Side-chain swaps in a nanobody against a KH domain-containing protein

Target, a KH domain-containing protein from Bdellovibrio bacteriovorus: MASESVKVIKVVRSSPAAKAESGAAPLADNITEIREKAREFLLSALQMLAPETPGIGVDVVIGEKTTQYVVRCPKEAIGRVIGQKGATIMSLRQVVGAIMGAAGSRAVIEIPYYPADK

Starting nanobody, numbered sequentially along the chain: QVQLQESGGGLVQPGGSLRLSCAASGLTSSILAMGWFRQAPGKEREFVAMIFWGSGVTDYADSVKGRFTISRDNGKNTVYLQMDSLKPEDTAVYYCAAVTRGKYIDFTTTEGKSWGQGTQVTVSS

The predicted pose of the binder on its target:
Amino acid sequence: MASESVKVIKVVRSSPAAKAESGAAPLADNITEIREKAREFLLSALQMLAPETPGIGVDVVIGEKTTQYVVRCPKEAIGRVIGQKGATIMSLRQVVGAIMGAAGSRAVIEIPYYPADK
Amino acid sequence: QVQLQESGGGLVQPGGSLRLSCAASGLTSSILAMGWFRQAPGKEREFVAMIFWGSGVTDYADSVKGRFTISRDNGKNTVYLQMDSLKPEDTAVYYCAAVTRGKYIDFTTTEGKSWGQGTQVTVSS
Repeated sequence: MASESVKVIKVVRSSPAAKAESGAAPLADNITEIREKAREFLLSALQMLAPETPGIGVDVVIGEKTTQYVVRCPKEAIGRVIGQKGATIMSLRQVVGAIMGAAGSRAVIEIPYYPADK
Repeated sequence: QVQLQESGGGLVQPGGSLRLSCAASGLTSSILAMGWFRQAPGKEREFVAMIFWGSGVTDYADSVKGRFTISRDNGKNTVYLQMDSLKPEDTAVYYCAAVTRGKYIDFTTTEGKSWGQGTQVTVSS
């Protein structure tokens, strides 16, 4: 039973996502697990977009508040990954960005021959 | 193999500024990120700042955010650390660091990096 006080006891917890720009939102306690699940999601999507393509992979480089996913993809398969006008990879960046942002980390996907400015 | 050479260290008064440089040579096409660490006497080497090589995105330790700026030169494998509003606690040997490849690399730790020889920064009146 909560102690009685004149203040409402209900604590509204703010999400650590996106708050990284507003100041010191902490990384989620399970950030390592989330980073790996996001890597697996990205890798699976790439393999489905470019099936039977050996050499597709995703490496991870971790900074203080940023996680970079580095796509390894053969030159001849890049078009399938990027999609028309880059629409496919932009969608993947947005989804991974949302997953990682909810955990307090900025996510960047680096792709050879199609660098991400943001 | 990536080889790193720092320069720009020195003695400066509190509130002053310094700019460090780090030039990379060797197999530089494999660089994934570069950055800076520092080690004060009797302390562990600690992360300061990094730049992700392909994207140009930067990340900073909380203790230097807003005072230090990492940047790179387009077309050269050189990173810079502009250090402003220097404090005595910034006194340390500053090491340039790079990571070149690996499936899972945490740049903020000391493992798995190529290192320069270090350059001394002393902030003292």

All structures and binding outcomes here are computed predictions, not measurements.

1. Should I expect V57W with K103N to boost binding? Result: No, expect essentially no change, so the starting design remains the parent. In the binder's CDR2, tryptophan keeps valine's contact with target V108 and also reaches target R106, which gains a salt bridge to binder D59. In CDR3, residue 103 pairs with target V60 through a backbone hydrogen bond, which asparagine makes just as lysine does.

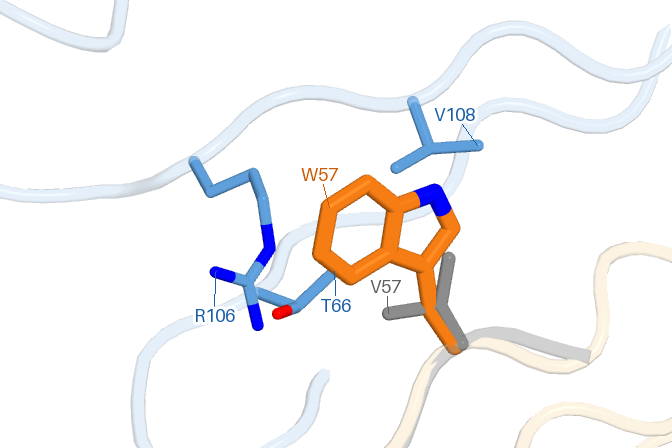
V57W beside target T66, R106 and V108, with the old side chain gray, the new one orange and the target's residues blue. Here and below, any dashes link polar atoms that lie close in one sampled model; some don't hold up in repeat predictions, and the text doesn't count them.

2. Is predicted binding diminished in the V57I, D59Y variant? Result: Yes, diminished. Isoleucine still rests on target V108. Binder D59, however, hydrogen-bonds to the backbone of target E64, K65 and T66 and to the T66 side chain, and tyrosine trades this network for a bond to target Q68. The pose shifts, probably because a bulky ring cannot grip the loop as a compact carboxylate does.

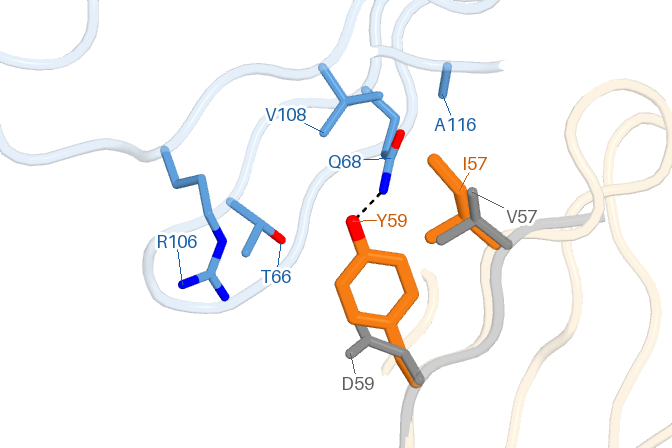
D59Y and V57I near target T66, Q68, R106 and V108, with the parent laid onto the new pose.

3. Is the V57F, F107Y variant a weaker or stronger partner for the target? Result: Much weaker, by prediction. In the parent, V57 touches target V108 and F107 pairs its backbone with target I62, but the variant cannot be placed reliably. Since variant 1 tolerates a large ring at 57, suspicion falls on the hydroxyl added at 107.

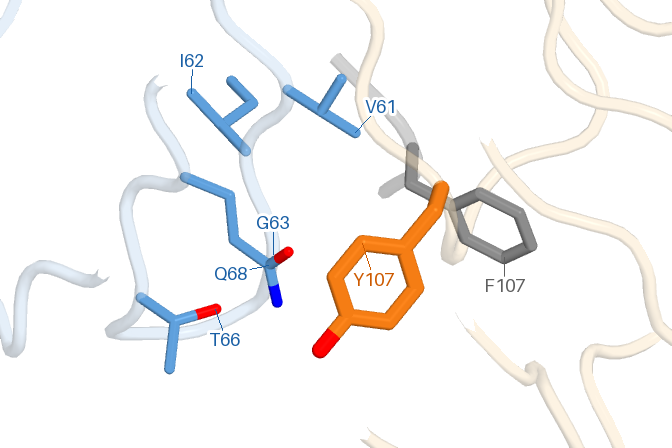
F107Y beside target V61, I62, G63, T66 and Q68.

4. What is the expected affinity change for the G54N, Y104W variant? Result: An increase, and this becomes the parent. Binder Y104 lies against target V60 and I62; the larger tryptophan keeps both and extends to R35 and E36 on a target helix. In CDR2, glycine only grazes target E110, whereas asparagine lies against it and forms a hydrogen bond. Either swap, or both, could account for the gain.

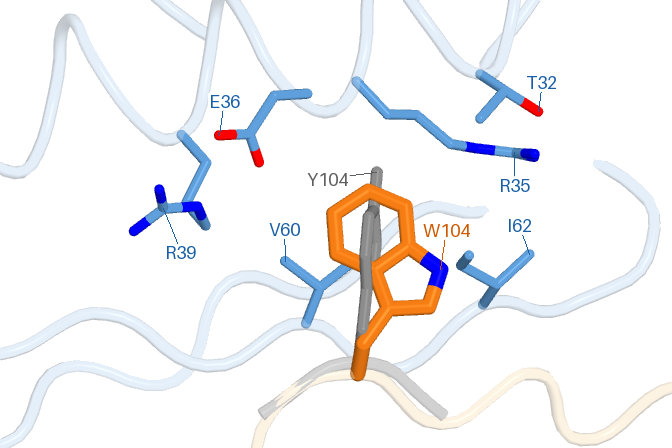
Y104W among target R35, E36, V60 and I62.

5. Should I expect D59L with F107S to boost binding? Result: No, expect a steep decline. No dependable pose emerges. Leucine resembles aspartate in shape, but its side chain cannot hydrogen-bond to the target's E64–T66 stretch. Serine could in principle keep the backbone pairing with target I62, though losing the ring may leave CDR3 less well supported.

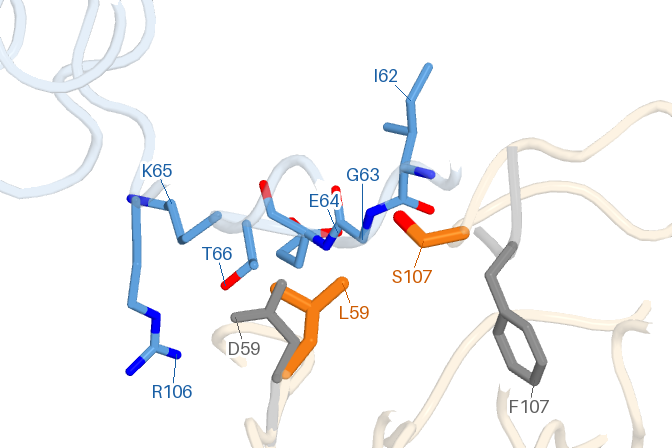
D59L and F107S near target I62 through T66, with the variant laid onto the parent's pose.

6. Is modelled binding diminished in the N54G, W104V variant? Result: Yes, greatly. The restored glycine still bonds to target E110, now through its backbone. Valine at 104 touches only target V60, giving up R35, E36 and I62. This variant differs from the starting design only at 104, which suggests that a large ring matters there.

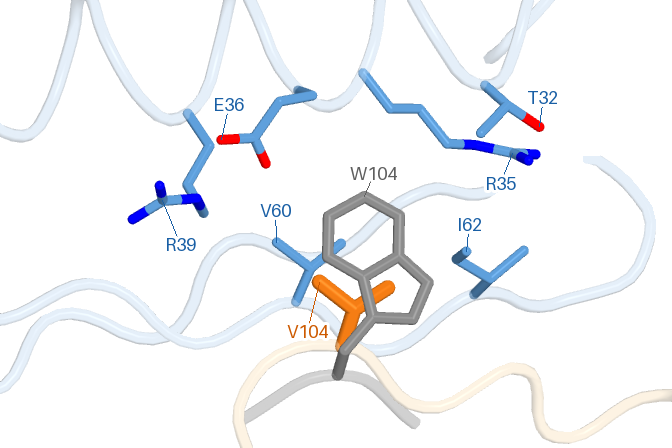
W104V among target R35, E36, V60 and I62.

7. Is the N54D, T108D variant a weaker or stronger partner? Result: Far weaker, the prediction suggests, with no trustworthy pose. In the parent, N54 bonds to target E110, and T108 in CDR3 sits against target G63 and E64. Each swap would put a negative charge beside a glutamate, so repulsion is a plausible cause.

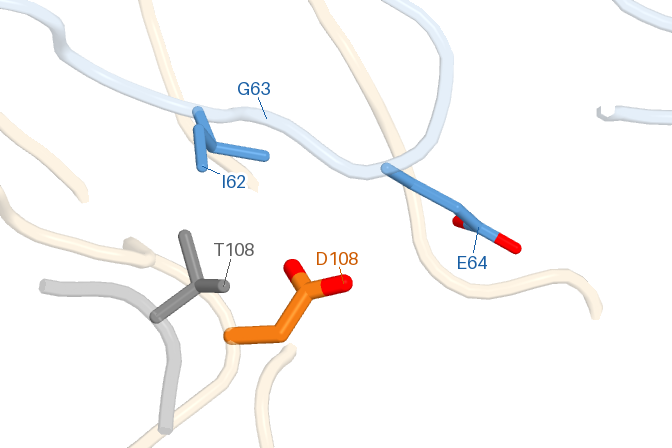
T108D beside target I62, G63 and E64.

8. What is the expected affinity change for the G102K, I105N variant? Result: A decrease. Binder residue 102 only brushes target D59 either way. Asparagine at 105 keeps the backbone pairing with target V60 and I62, and even adds a bond to V60 and contact with V61. The cost may come from a polar group beside that hydrophobic strand, or from binder K103 now approaching the likewise positive target R39.

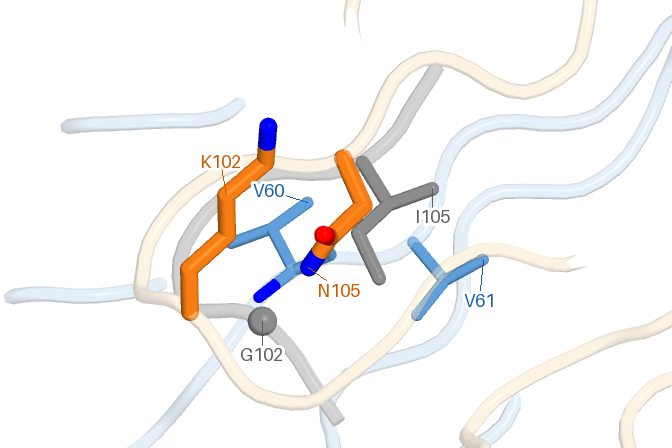
I105N and G102K with target V60 and V61.

9. Should I expect F52Y with S55M to boost binding? Result: Yes, a boost is predicted, and this becomes the parent. In CDR2, tyrosine keeps the ring's contacts with target V61, T66 and Q68, adding hydrogen bonds to T66 and the backbone of V61 and G63. Serine at 55 hardly reaches target Q68 and V108, while the longer, hydrophobic methionine lies along target V108, I109 and E110. This variant alone cannot divide the credit.

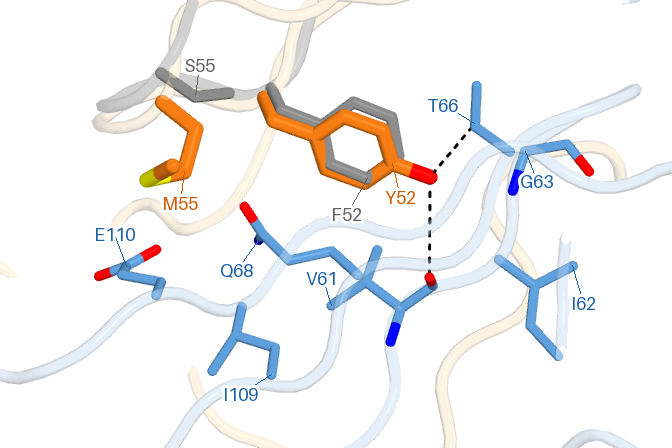
F52Y and S55M with target V61, G63, T66, Q68, I109 and E110.

10. Is predicted binding diminished in the Y52F, D106E variant? Result: No, it is about the same, and the parent stays. Glutamate at 106 leans on target I62 as aspartate does. Phenylalanine at 52 loses the hydroxyl's bonds but still covers target V61, T66 and Q68. The ring therefore seems to matter more than the hydroxyl, hinting that binder M55 contributes to the preceding gain.

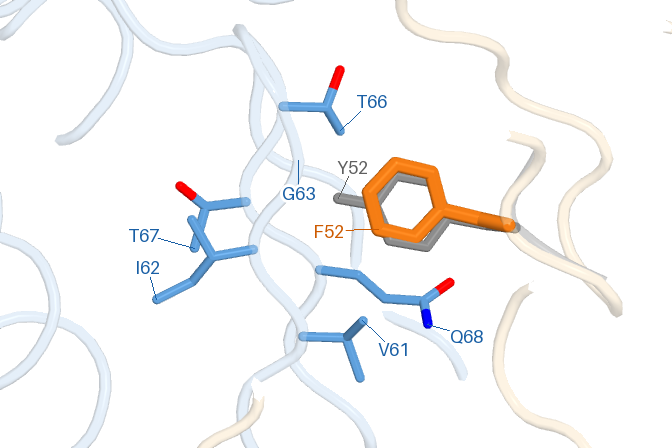
Y52F beside target V61, G63, T66 and Q68.

11. Is the L32R, D59I variant a weaker or stronger partner? Result: Much weaker, as computed, and its placement is uncertain. In the parent, L32 of CDR1 meets target V61 and V70, a greasy patch that probably suits arginine poorly. Isoleucine at 59 also removes the carboxylate that holds the target's loop, so either swap could be responsible.

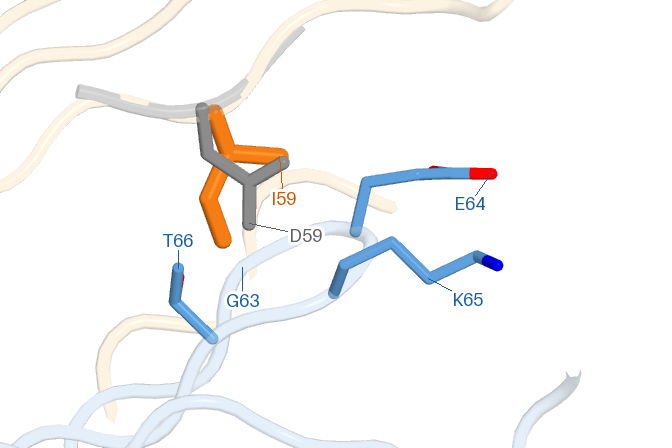
D59I near target G63 through T66, with the variant laid onto the parent's pose.

12. What is the expected affinity change for the Y52V, I105T variant? Result: A large decrease. Valine at 52 touches target Q68 and E110 but abandons V61, G63 and T66, and binder M50 loses its contact with target G63. Threonine at 105 preserves the backbone pairing with target V60 and I62. The missing ring is the more visible explanation, although added polarity at 105 may contribute.

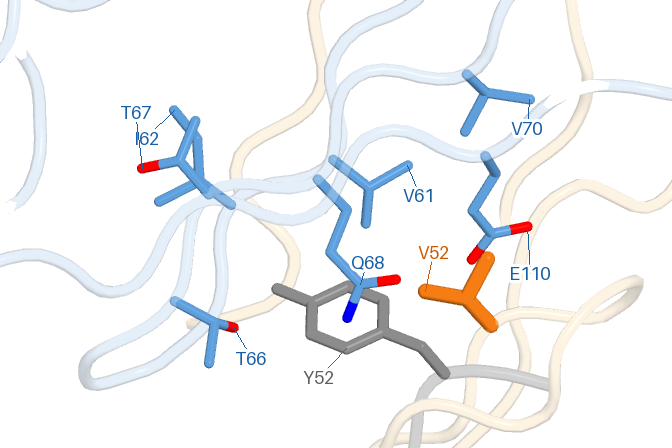
Y52V among target V61, T66, Q68 and E110.

13. Should I expect N54Y with F107D to boost binding? Result: No, expect a sharp decline. With no credible pose, only the parent's contacts offer clues. Tyrosine may be too long to reproduce asparagine's bond to target E110, and aspartate replaces a hydrophobic ring with a charge where CDR3 pairs with target I62.

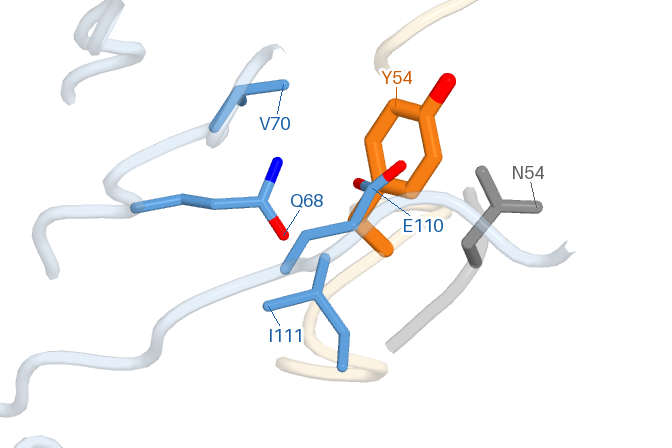
N54Y near target Q68, V70, E110 and I111, with the variant laid onto the parent's pose.

14. Is computed binding diminished in the N54K, T108F variant? Result: Yes, severely. Despite its complementary charge, lysine loses the hydrogen bond to target E110 and bonds to the backbone of target I111 instead. Phenylalanine keeps threonine's contacts with target G63 and E64 and adds R13. The binder shifts, bringing its framework against target K10–V12, while its Y52 loses bonds to target V61 and T66. The new contacts seem to come at the expense of the original fit.

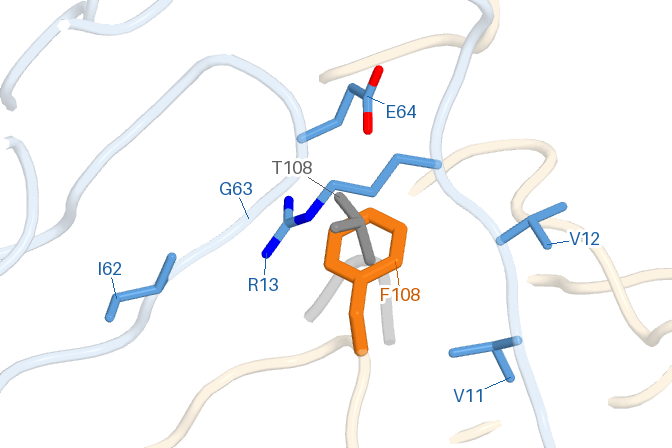
T108F near target R13, G63 and E64, with the parent laid onto the new pose.

15. Is the L32I, Y52F variant a weaker or stronger partner? Result: Apparently neither, by prediction, so the parent stays. Isoleucine at 32 keeps target V61 but loses V70, and phenylalanine again retains the ring's contacts without the hydrogen bonds. The pose shifts and binder M55 leaves target V108 and I109; the contacts do not explain why this costs so little.

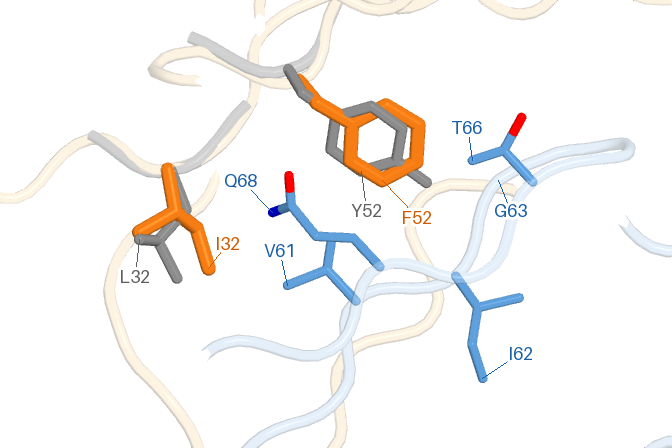
Y52F and L32I near target V61, T66 and Q68, with the parent laid onto the new pose.

16. What is the expected affinity change for the V57K, T58I variant? Result: A large decrease, with no convincing pose. In the parent, V57 rests on target R106 and V108, while T58 only skims target T66. Lysine would bring a positive charge close to that arginine, a likely penalty, though an effect of isoleucine on CDR2 cannot be excluded.

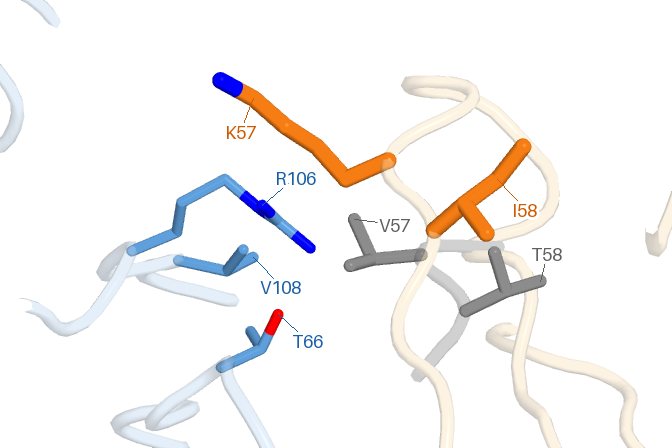
V57K and T58I beside target T66, R106 and V108.

17. Should I expect M50F with K103V to boost binding? Result: No, expect a marked decline. Binder residue 50 still touches target G63, and 103 still pairs with target V60. Nearby, binder Y52 loses its bond to target G63, and binder D59 no longer presses against target K65. A rigid ring at 50 may crowd the loop, but these small changes do not fully explain so large a drop.

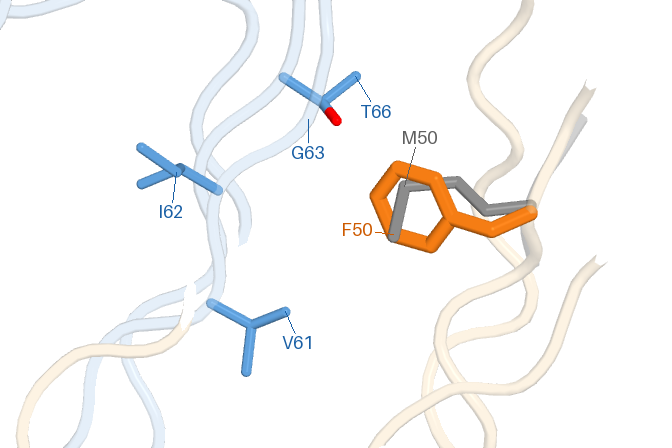
M50F beside target V61, I62, G63 and T66.

18. Is predicted binding diminished in the D59H, I105T variant? Result: Yes, drastically, and no reliable pose remains. Histidine probably cannot reproduce aspartate's bonds to target E64, K65 and T66. Threonine at 105, where the parent pairs with target V60 and I62, also appears in variant 12 and may share the blame.

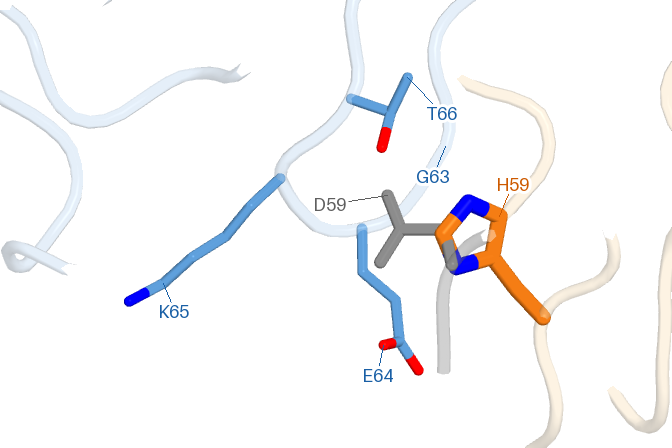
D59H beside target G63, E64, K65 and T66.

The best design overall is variant 9, which carries G54N, Y104W, F52Y and S55M. It is predicted to bind better than the start, with a confidently modelled interface.

Final nanobody: QVQLQESGGGLVQPGGSLRLSCAASGLTSSILAMGWFRQAPGKEREFVAMIYWNMGVTDYADSVKGRFTISRDNGKNTVYLQMDSLKPEDTAVYYCAAVTRGKWIDFTTTEGKSWGQGTQVTVSS

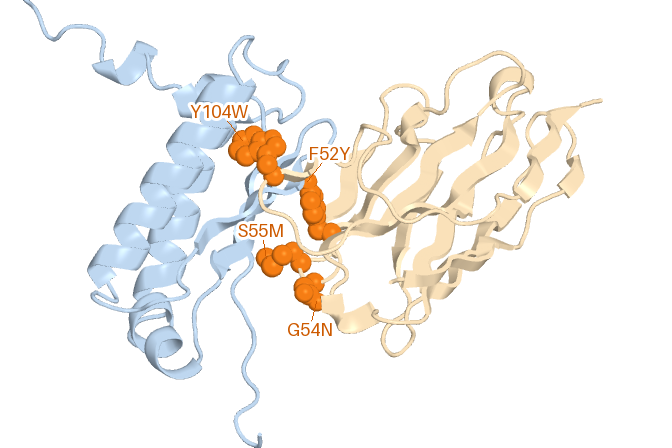
The final complex, with the target pale blue, the binder pale orange and the side chains that differ from the start as orange spheres.

For this target, the predictions favor a binder whose residues 103, 105 and 107 pair their backbones with the target strand at V60 and I62, while an aspartate at 59 grips target E64–T66. They favor tryptophan at binder 104 to bridge strand and helix, and tyrosine or phenylalanine at binder 52 over target V61, T66 and Q68. Binder N54 and M55, each gained alongside another swap, supply a neutral hydrogen-bonding group and a long hydrophobic chain along target V108–E110. Leucine or isoleucine suits binder 32, and an uncharged hydrophobic residue suits 57.

The cautions are inferences from paired swaps. On the binder, the predictions disfavor replacing D59 or F107, shrinking the rings at 52 or 104, making 105 polar, putting rings at 50 or 108, and placing like charges beside target E64, E110 or R106.